# Tuning a nanobody against 5-hydroxyisourate hydrolase

The surface this nanobody covers on 5-hydroxyisourate hydrolase is a patch of strands and neighboring loops, where leucines and histidines lie among threonines, an arginine and the chain's C-terminal tail.

Target sequence: MSGATTSGATTSHLTTHVLDTATGTPAVGVEVVLERVGTPTPVATGTTDADGRVTRLGPDVLEPGTYLLRFATGAWYAASDTPTIFPEVCVTLTLDDPARHYHVPLLLSPFAYSTYRGS

Starting nanobody: QVQLQESGGGLVQAGGSLRLSCTTSGFTDDDELMSWFRQAPGEEREFVGAIIWAIGFIDYADSVKGRFTISRDNAKNTFYLQMNSLKTEDTAVYYCARFSLSYSSSGKKVWGQGTQVTVSS

Here is the predicted structure of the unmutated complex.
């Protein structure tokens, strides 16, 4: 074991977690994009893992501002031939406290979703 | 190490009621999804319902809506499934499960051992 940067020592300022509420299980393989409002280039992209999480979505500290968190829910449901009214779920967030971590879960079903600031 | 233990299963007549309990080894302040699943012989496990205590989220499978109610008693570290108006098709082994929604990596899904519910006509 080297003394180099330890794995898992840092987490991104923003994290997310997608749960398939129709089955009560993690939503695996959802593409996620983080954008800052007013800029055309995404801050980060990721894909939910086996636990439904994106392990790193952007830098350790985000510049204060308004962000869009975009979930490619239509493509995800299309893979299982599941109809949905959500080709995308997009959550607008104010991220303005560099001392606080922001965890933003998405509770997803084909015709409803919920999101909240988690812990 | 988190452990789950179901109890309250048994034999009941159609139209009757039964309450299942799921005792956890501890309550945390983390976001947790607590779920009930069931499995009939030769079938895959089927979602029954779930609760996220921290935010008051509750959801049920269509087949049980209006008949089953999920609740939690923090003082007893116990998660309940109240089953009313039972039908023979509700016969199954019922499992509780716990899944952490917090950003920490503590959140492996944990299953209980299961409790048998048999609904006779």
């Amino acid at each position: 074991m080297s003394g180099a940067t330890t794995s898992g020592a840092t987490t991104s300022h923003l994290t997310t977690h997608v749960l398939d509420t129709a089955t009560g299980t993690p939503a695996v393989g959802v593409e996620v994009v983080l954008e800052r409002v007013g800029t055309p280039t995404p801050v980060a992209t990721g894909t939910t893992d086996a636990d439904g999480r994106v392990t790193r979505l952007g830098p350790d500290v985000l510049e204060p501002g308004t962000y869009l968190l975009r979930f490619a829910t239509g493509a995800w449901y299309a893979a299982s031939d599941t109809p949905t009214i959500f080709p995308e779920v997009c959550v607008t967030l104010t991220l303005d406290d560099p001392a606080r971590h922001y965890h933003v879960p998405l509770l997803l079903s084909p015709f409803a979703y919920s999101t909240y600031r988690g812990s | 190490q988190v452990q789950l233990q179901e109890s309250g299963g048994g034999l009941v007549q159609a139209g009757g009621s039964l309450r299942l309990s799921c005792t956890t080894s501890g309550f945390t302040d983390d976001d947790e999804l607590m779920s009930w699943f069931r499995q009939a012989p030769g079938e895959e496990r089927e979602f029954v319902g779930a609760i996220i205590w921290a935010i008051g989220f509750i959801d049920y499978a269509d087949s049980v809506k209006g008949r089953f109610t999920i609740s939690r008693d923090n003082a007893k570290n116990t998660f309940y499934l109240q089953m009313n108006s039972l039908k023979t098709e509700d016969t199954a082994v019922y499992y509780c499960a716990r899944f952490s929604l917090s950003y920490s990596s503590s959140g492996k899904k944990v299953w209980g051992q299961g409790t048998q519910v048999t609904v006779s006509s």

All structures and binding effects here are computed, and none has been checked experimentally. Numbering is sequential along each chain, not an antibody scheme.

## Leu33 to Tyr, Ser106 to Asp

In the binder, CDR1's Leu33 rests on target Leu19 and Gly24, while CDR3's Ser106 has no steady partner. With both substitutions engineered in, the target is predicted to find a tighter partner, so both carry forward. Tyr33 keeps the same contacts and Asp106 only grazes target Asp51, which leaves the gain unexplained.

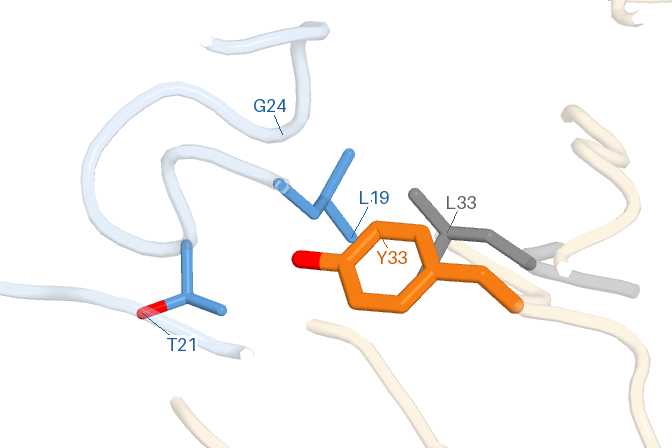
Leu33 to Tyr near target Leu19, Thr21 and Gly24, with the old side chain gray, the new orange and the target blue. Dashes in these pictures mark polar contacts in a single prediction; only those that persist from model to model count as bonds in the text.

## Asp31 to Tyr, Ile55 to Phe

Asp31 hydrogen-bonds to target Ser119's backbone, and CDR2's Ile55 leans on target Tyr116. The computed call on this pair is unfavorable. Both rings reach Tyr116, and Phe55 adds target Leu107 and Ser114, but extra packing may not repay the lost hydrogen bond.

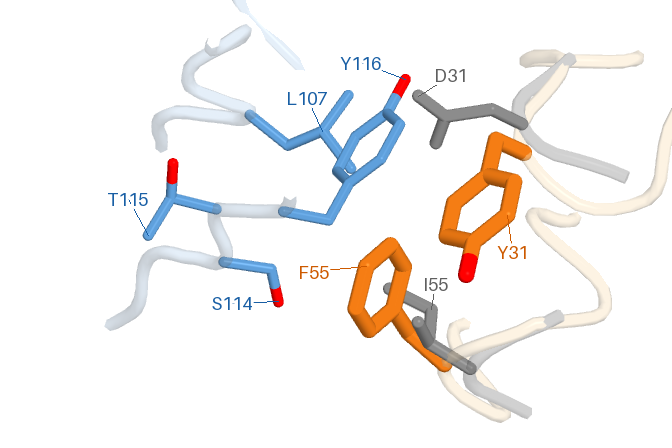
Ile55 to Phe and Asp31 to Tyr near target Leu107 and Tyr116, with the old binder laid onto the new pose.

## Asp31 to Tyr, Phe99 to Arg

Asp31 bonds to target Ser119, and Phe99 covers target His17, Leu19 and Pro26. When it comes to this variant, predicted binding gets worse. No reliable pose emerges, possibly because arginine brings charge onto a largely nonpolar patch.

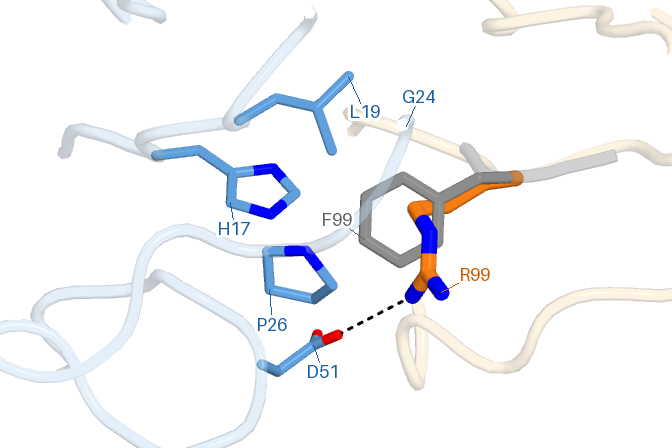
Phe99 to Arg near target His17, Leu19 and Pro26.

## Phe57 to Glu, Gly107 to Ala

Phe57 lies against target Thr21 and Leu107, while binder Gly107 skims target Asp51 and Arg53. I read the prediction as a non-event for binding, and the running best stays. Glu57 hydrogen-bonds to target Ser114 and Ala107 meets Asp51, perhaps offsetting the lost ring.

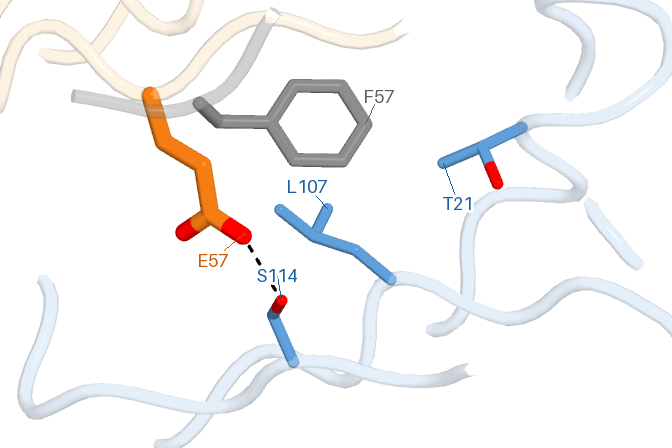
Phe57 to Glu near target Thr21, Leu107 and Ser114.

## Ile55 to Val, Phe57 to Asn

Ile55 touches target Tyr116, and Phe57 target Thr21 and Leu107. Predicted affinity stands below that of the running best. The pose is uncertain, but shrinking both side chains plausibly removes too much nonpolar surface.

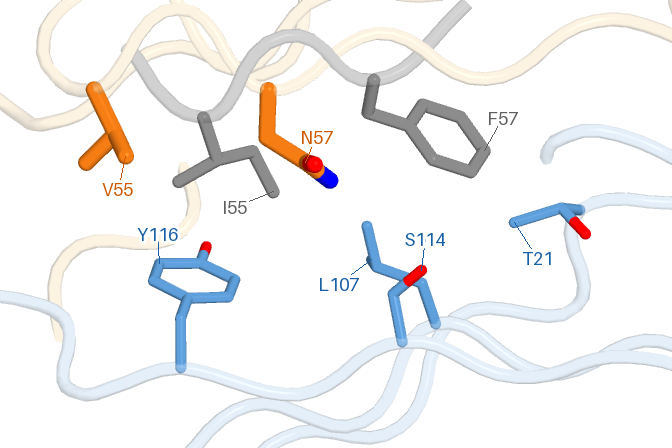
Phe57 to Asn and Ile55 to Val near target Thr21, Leu107 and Tyr116.

## Leu101 to Gln, Ser102 to Tyr, Tyr103 to Ser

This CDR3 stretch covers target His17, Leu19, His101 and His103, and its backbone bonds to target His103, Arg53 and Ser119. Build in all three substitutions and the target is expected to find a far looser partner. No dependable pose remains, suggesting that these side chains both pack and position the loop's backbone.

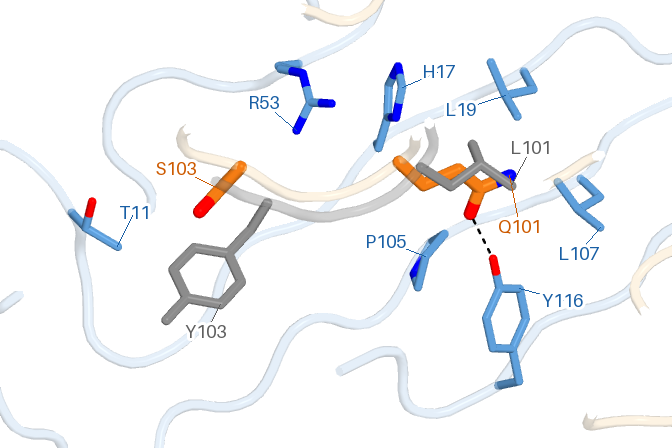
Leu101 to Gln and Tyr103 to Ser near target His17, Leu19 and Arg53.

## Asp31 to Arg, Ile55 to Thr

Asp31 and Ile55 hold the target's tail at Ser119 and Tyr116, respectively. The modeled verdict is strongly unfavorable. Without a trustworthy pose, either the charge reversal or the more polar threonine could be responsible.

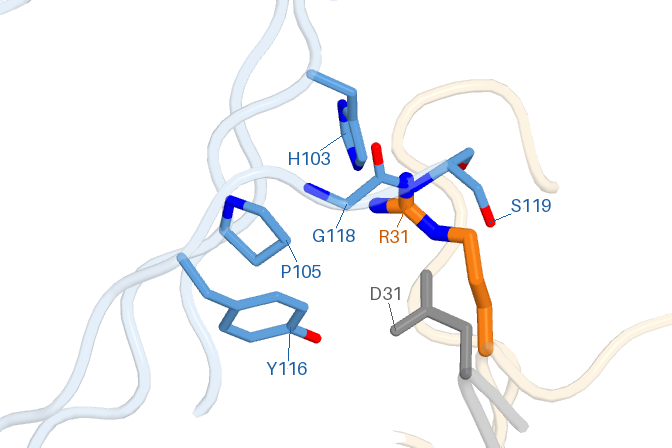
Asp31 to Arg near target Tyr116 and Ser119, with the variant laid onto the earlier design's pose.

## Tyr33 to Phe, Ile55 to Val, Phe57 to Met

On the target, Tyr33 touches Leu19 and Gly24, Ile55 touches Tyr116, and Phe57 touches Thr21 and Leu107. Here, computed binding gets much worse. The binder cannot be placed with confidence. Each change is conservative, but small packing losses may add up.

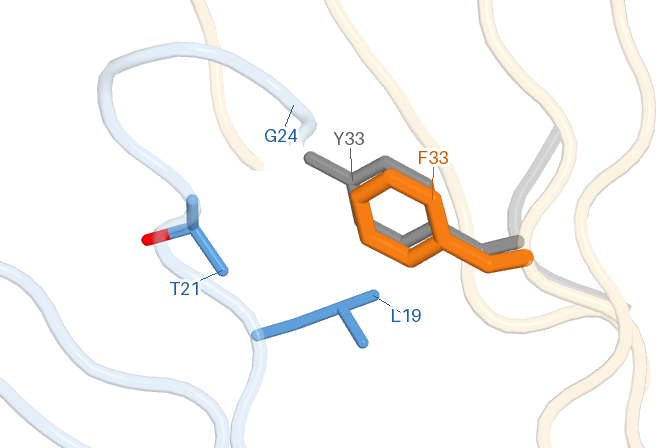
Tyr33 to Phe near target Leu19, Thr21 and Gly24.

## Ile52 to Leu, Phe57 to Arg

Both CDR2 residues contact target Leu107, and Phe57 also meets target Thr21. The way I see it, this is a predicted gain, and both carry forward. Leu52 adds target Tyr116. Arg57 keeps the ring's packing partners and hydrogen-bonds to target Thr21, Ser114 and the Leu107 backbone. Its long stem and polar tip seem to suit this mixed surface, though the gain could come from Leu52.

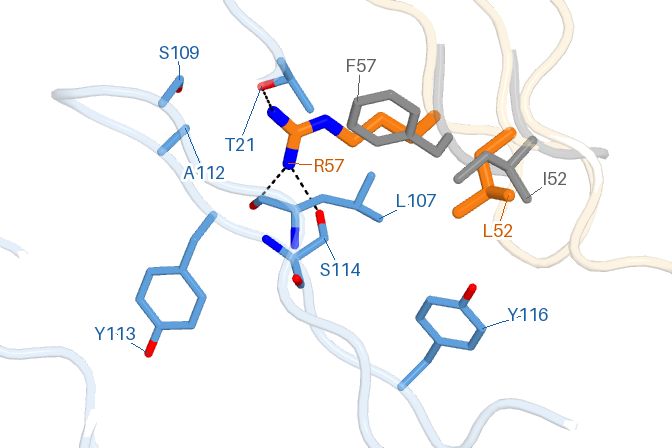
Phe57 to Arg and Ile52 to Leu near target Thr21, Leu107, Ser114 and Tyr116.

## Tyr33 to Arg

Tyr33 sits on target Leu19. Modeled affinity after this substitution stands far below that of the running best. No convincing pose forms, probably because burying a charge against leucine is costly.

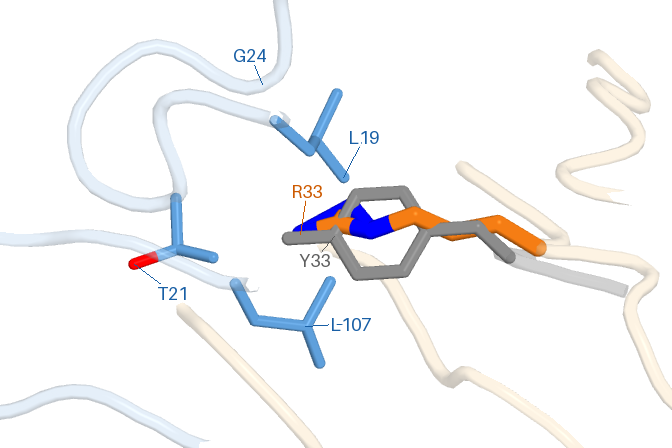
Tyr33 to Arg near target Leu19, Thr21 and Leu107.

## Gly56 to Ser

Gly56, in CDR2, makes no lasting target contact. With serine there, the target is predicted to find an essentially unchanged partner, and glycine stays. Ser56 finds no partner either, which likely explains the indifference.

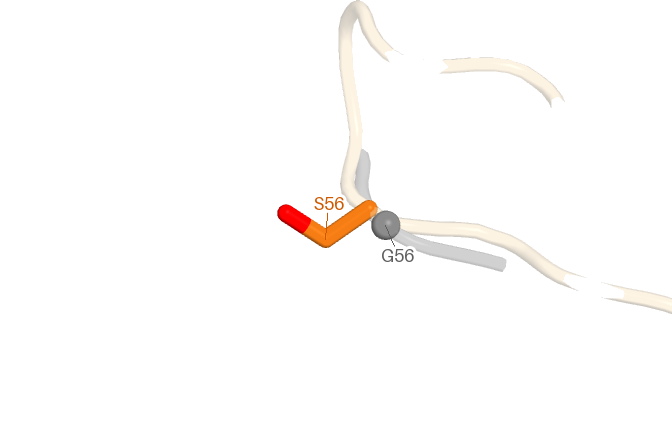
Gly56 to Ser, with no target residue close enough to draw.

## Ile55 to Arg, Asp59 to Asn

Ile55 rests on target Tyr116, and Asp59 on target Thr21. The computed call is heavily unfavorable. The pose is unresolved. I suspect the loss of isoleucine's compact, nonpolar fit, but Asn59 cannot be excluded.

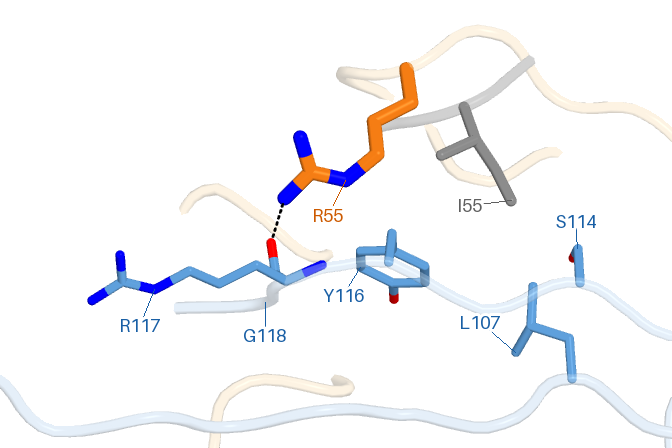
Ile55 to Arg near target Leu107, Ser114 and Tyr116.

## Phe99 to Ile

Phe99 spans target His17, Leu19 and Pro26. When it comes to this substitution, predicted binding gets better, and it is kept. Ile99 retains Leu19 and Pro26, while binder Ser105 gains a hydrogen bond to target Arg53 and binder Lys108 a salt bridge to target Asp51. A smaller hydrophobe may let CDR3 settle more comfortably.

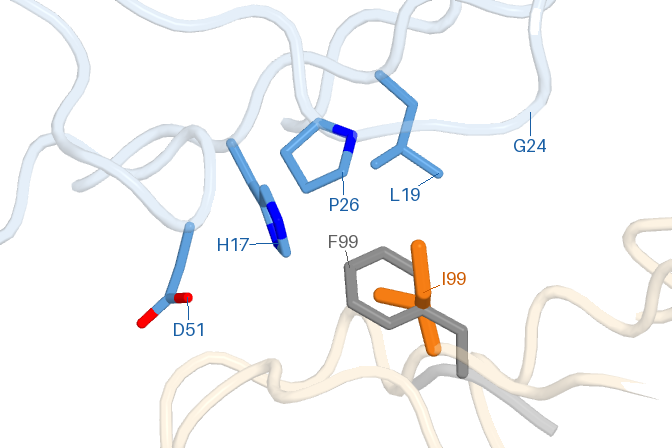
Phe99 to Ile near target His17, Leu19 and Pro26.

## Tyr33 to Ser

Tyr33 now contacts target Leu19, Thr21, Gly24 and Leu107. As I see it, this is a large predicted loss. Ser33 merely brushes Leu19, and the binder's Lys108 salt bridge disappears. Serine is probably too small to fill the space.

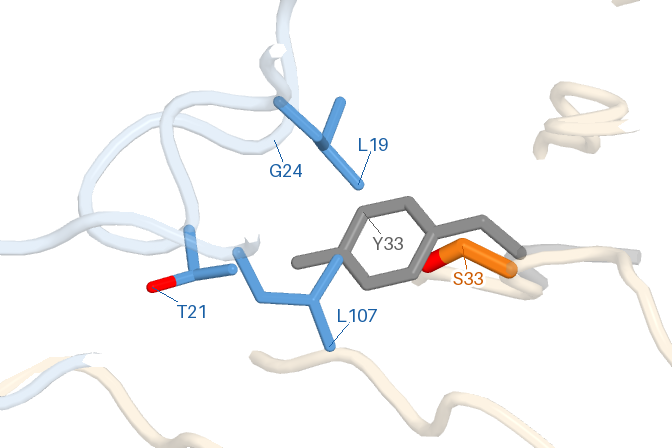
Tyr33 to Ser near target Leu19, Thr21, Gly24 and Leu107.

## Leu52 to Phe, Leu101 to Phe

Leu52 touches target Leu107 and Tyr116, and Leu101 covers target His17 and Leu19. Expected affinity falls far below that of the running best. The rings keep those contacts and Phe101 adds target Pro105 and Leu107, but binder Phe47, Asp59 and Ile99 lose target Ala22, Thr21 and Leu19, respectively. The added bulk may wedge the surfaces apart.

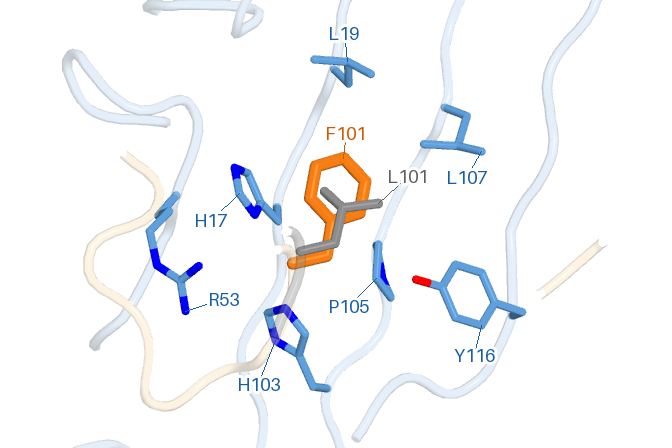
Leu101 to Phe near target His17, Leu19, Pro105 and Leu107.

## Asp31 to Glu, Ser105 to Glu, Lys109 to Met

These binder residues hydrogen-bond to target Ser119, Arg53 and Gly24, respectively, and Asp31 also touches target Tyr116. With this trio installed, the target is expected to find a tighter partner, so all three stay. Glu31 keeps the Ser119 bonds and lies against target Gly118 and Ser119, Glu105 keeps only its backbone bond to Arg53, and Met109 meets target Thr25. The new packing may outweigh binder Asp106 nearing the like-charged target Asp51.

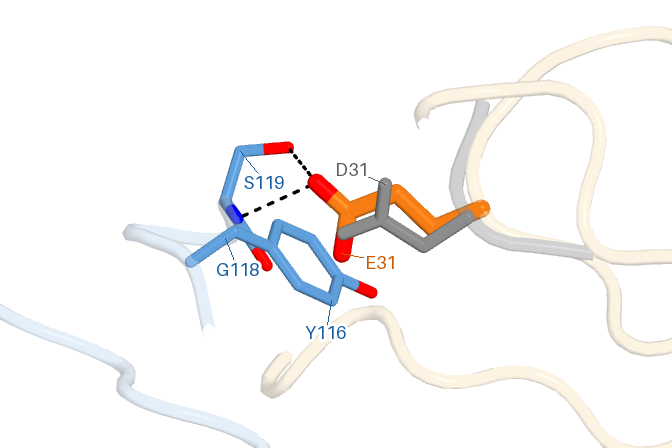
Asp31 to Glu near target Tyr116, Gly118 and Ser119.

## Arg57 to Phe, Ser102 to Arg

Arg57 hydrogen-bonds to target Thr21 and Ser114, and Ser102 to target Arg53 and Ser119. The modeled verdict is favorable, and both are kept. Phe57 retains packing against target Thr21 and Leu107, and Arg102 keeps only the backbone bond to Arg53. With hydrogen bonds lost, the contacts don't explain the improvement.

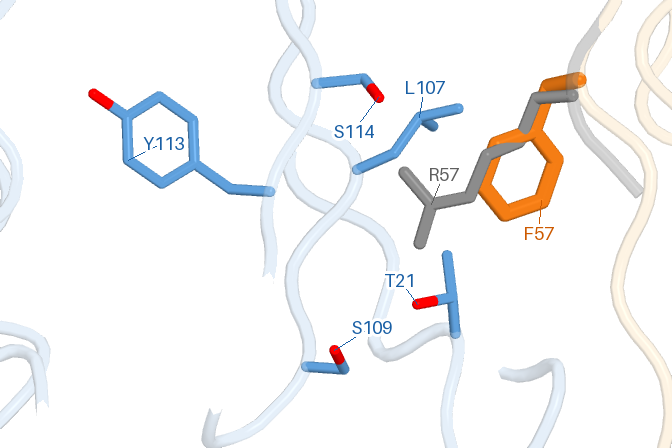
Arg57 to Phe near target Thr21, Leu107 and Ser114.

## What this target wants

That variant is the overall best, predicted to bind far better than the start.

Final sequence: QVQLQESGGGLVQAGGSLRLSCTTSGFTDDEEYMSWFRQAPGEEREFVGAILWAIGFIDYADSVKGRFTISRDNAKNTFYLQMNSLKTEDTAVYYCARISLRYSEDGKMVWGQGTQVTVSS

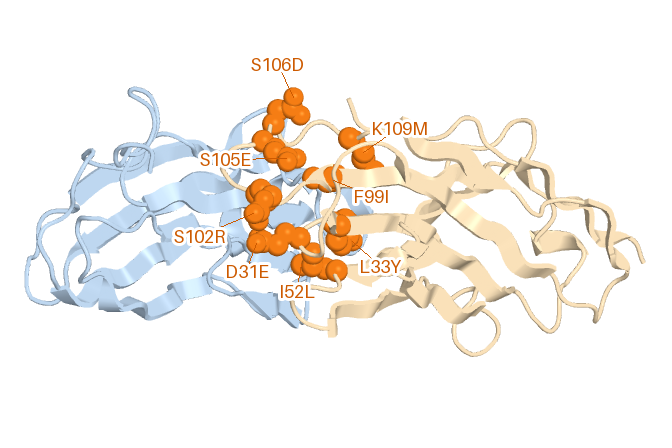
The final complex, with the target pale blue, the binder pale orange and side chains that differ from the start as orange spheres.

The predictions favor well-fitted nonpolar cover over target Leu19: a large, uncharged residue such as tyrosine at binder position 33, isoleucine over phenylalanine at 99, and leucine at 101. Only 33 and 99 were varied alone. Binder Tyr103 lies on target His101 and His103, the CDR3 backbone bonds to target Arg53, His103 and Ser119, and framework Phe37 and Phe47 cover the target around Gly24.

Around target Leu107 and Tyr116, the favored binder residues are Leu52, Ile55 and Phe57, with 57 also accepting glutamate or arginine in some combinations. An acidic residue at binder position 31 appears to suit target Ser119.

The predictions argue against arginine or serine at binder position 33, paired phenylalanines at 52 and 101, and rewriting 101 to 103 wholesale. They also discourage replacing Ile55: every variant that does so loses ground, although always alongside other substitutions.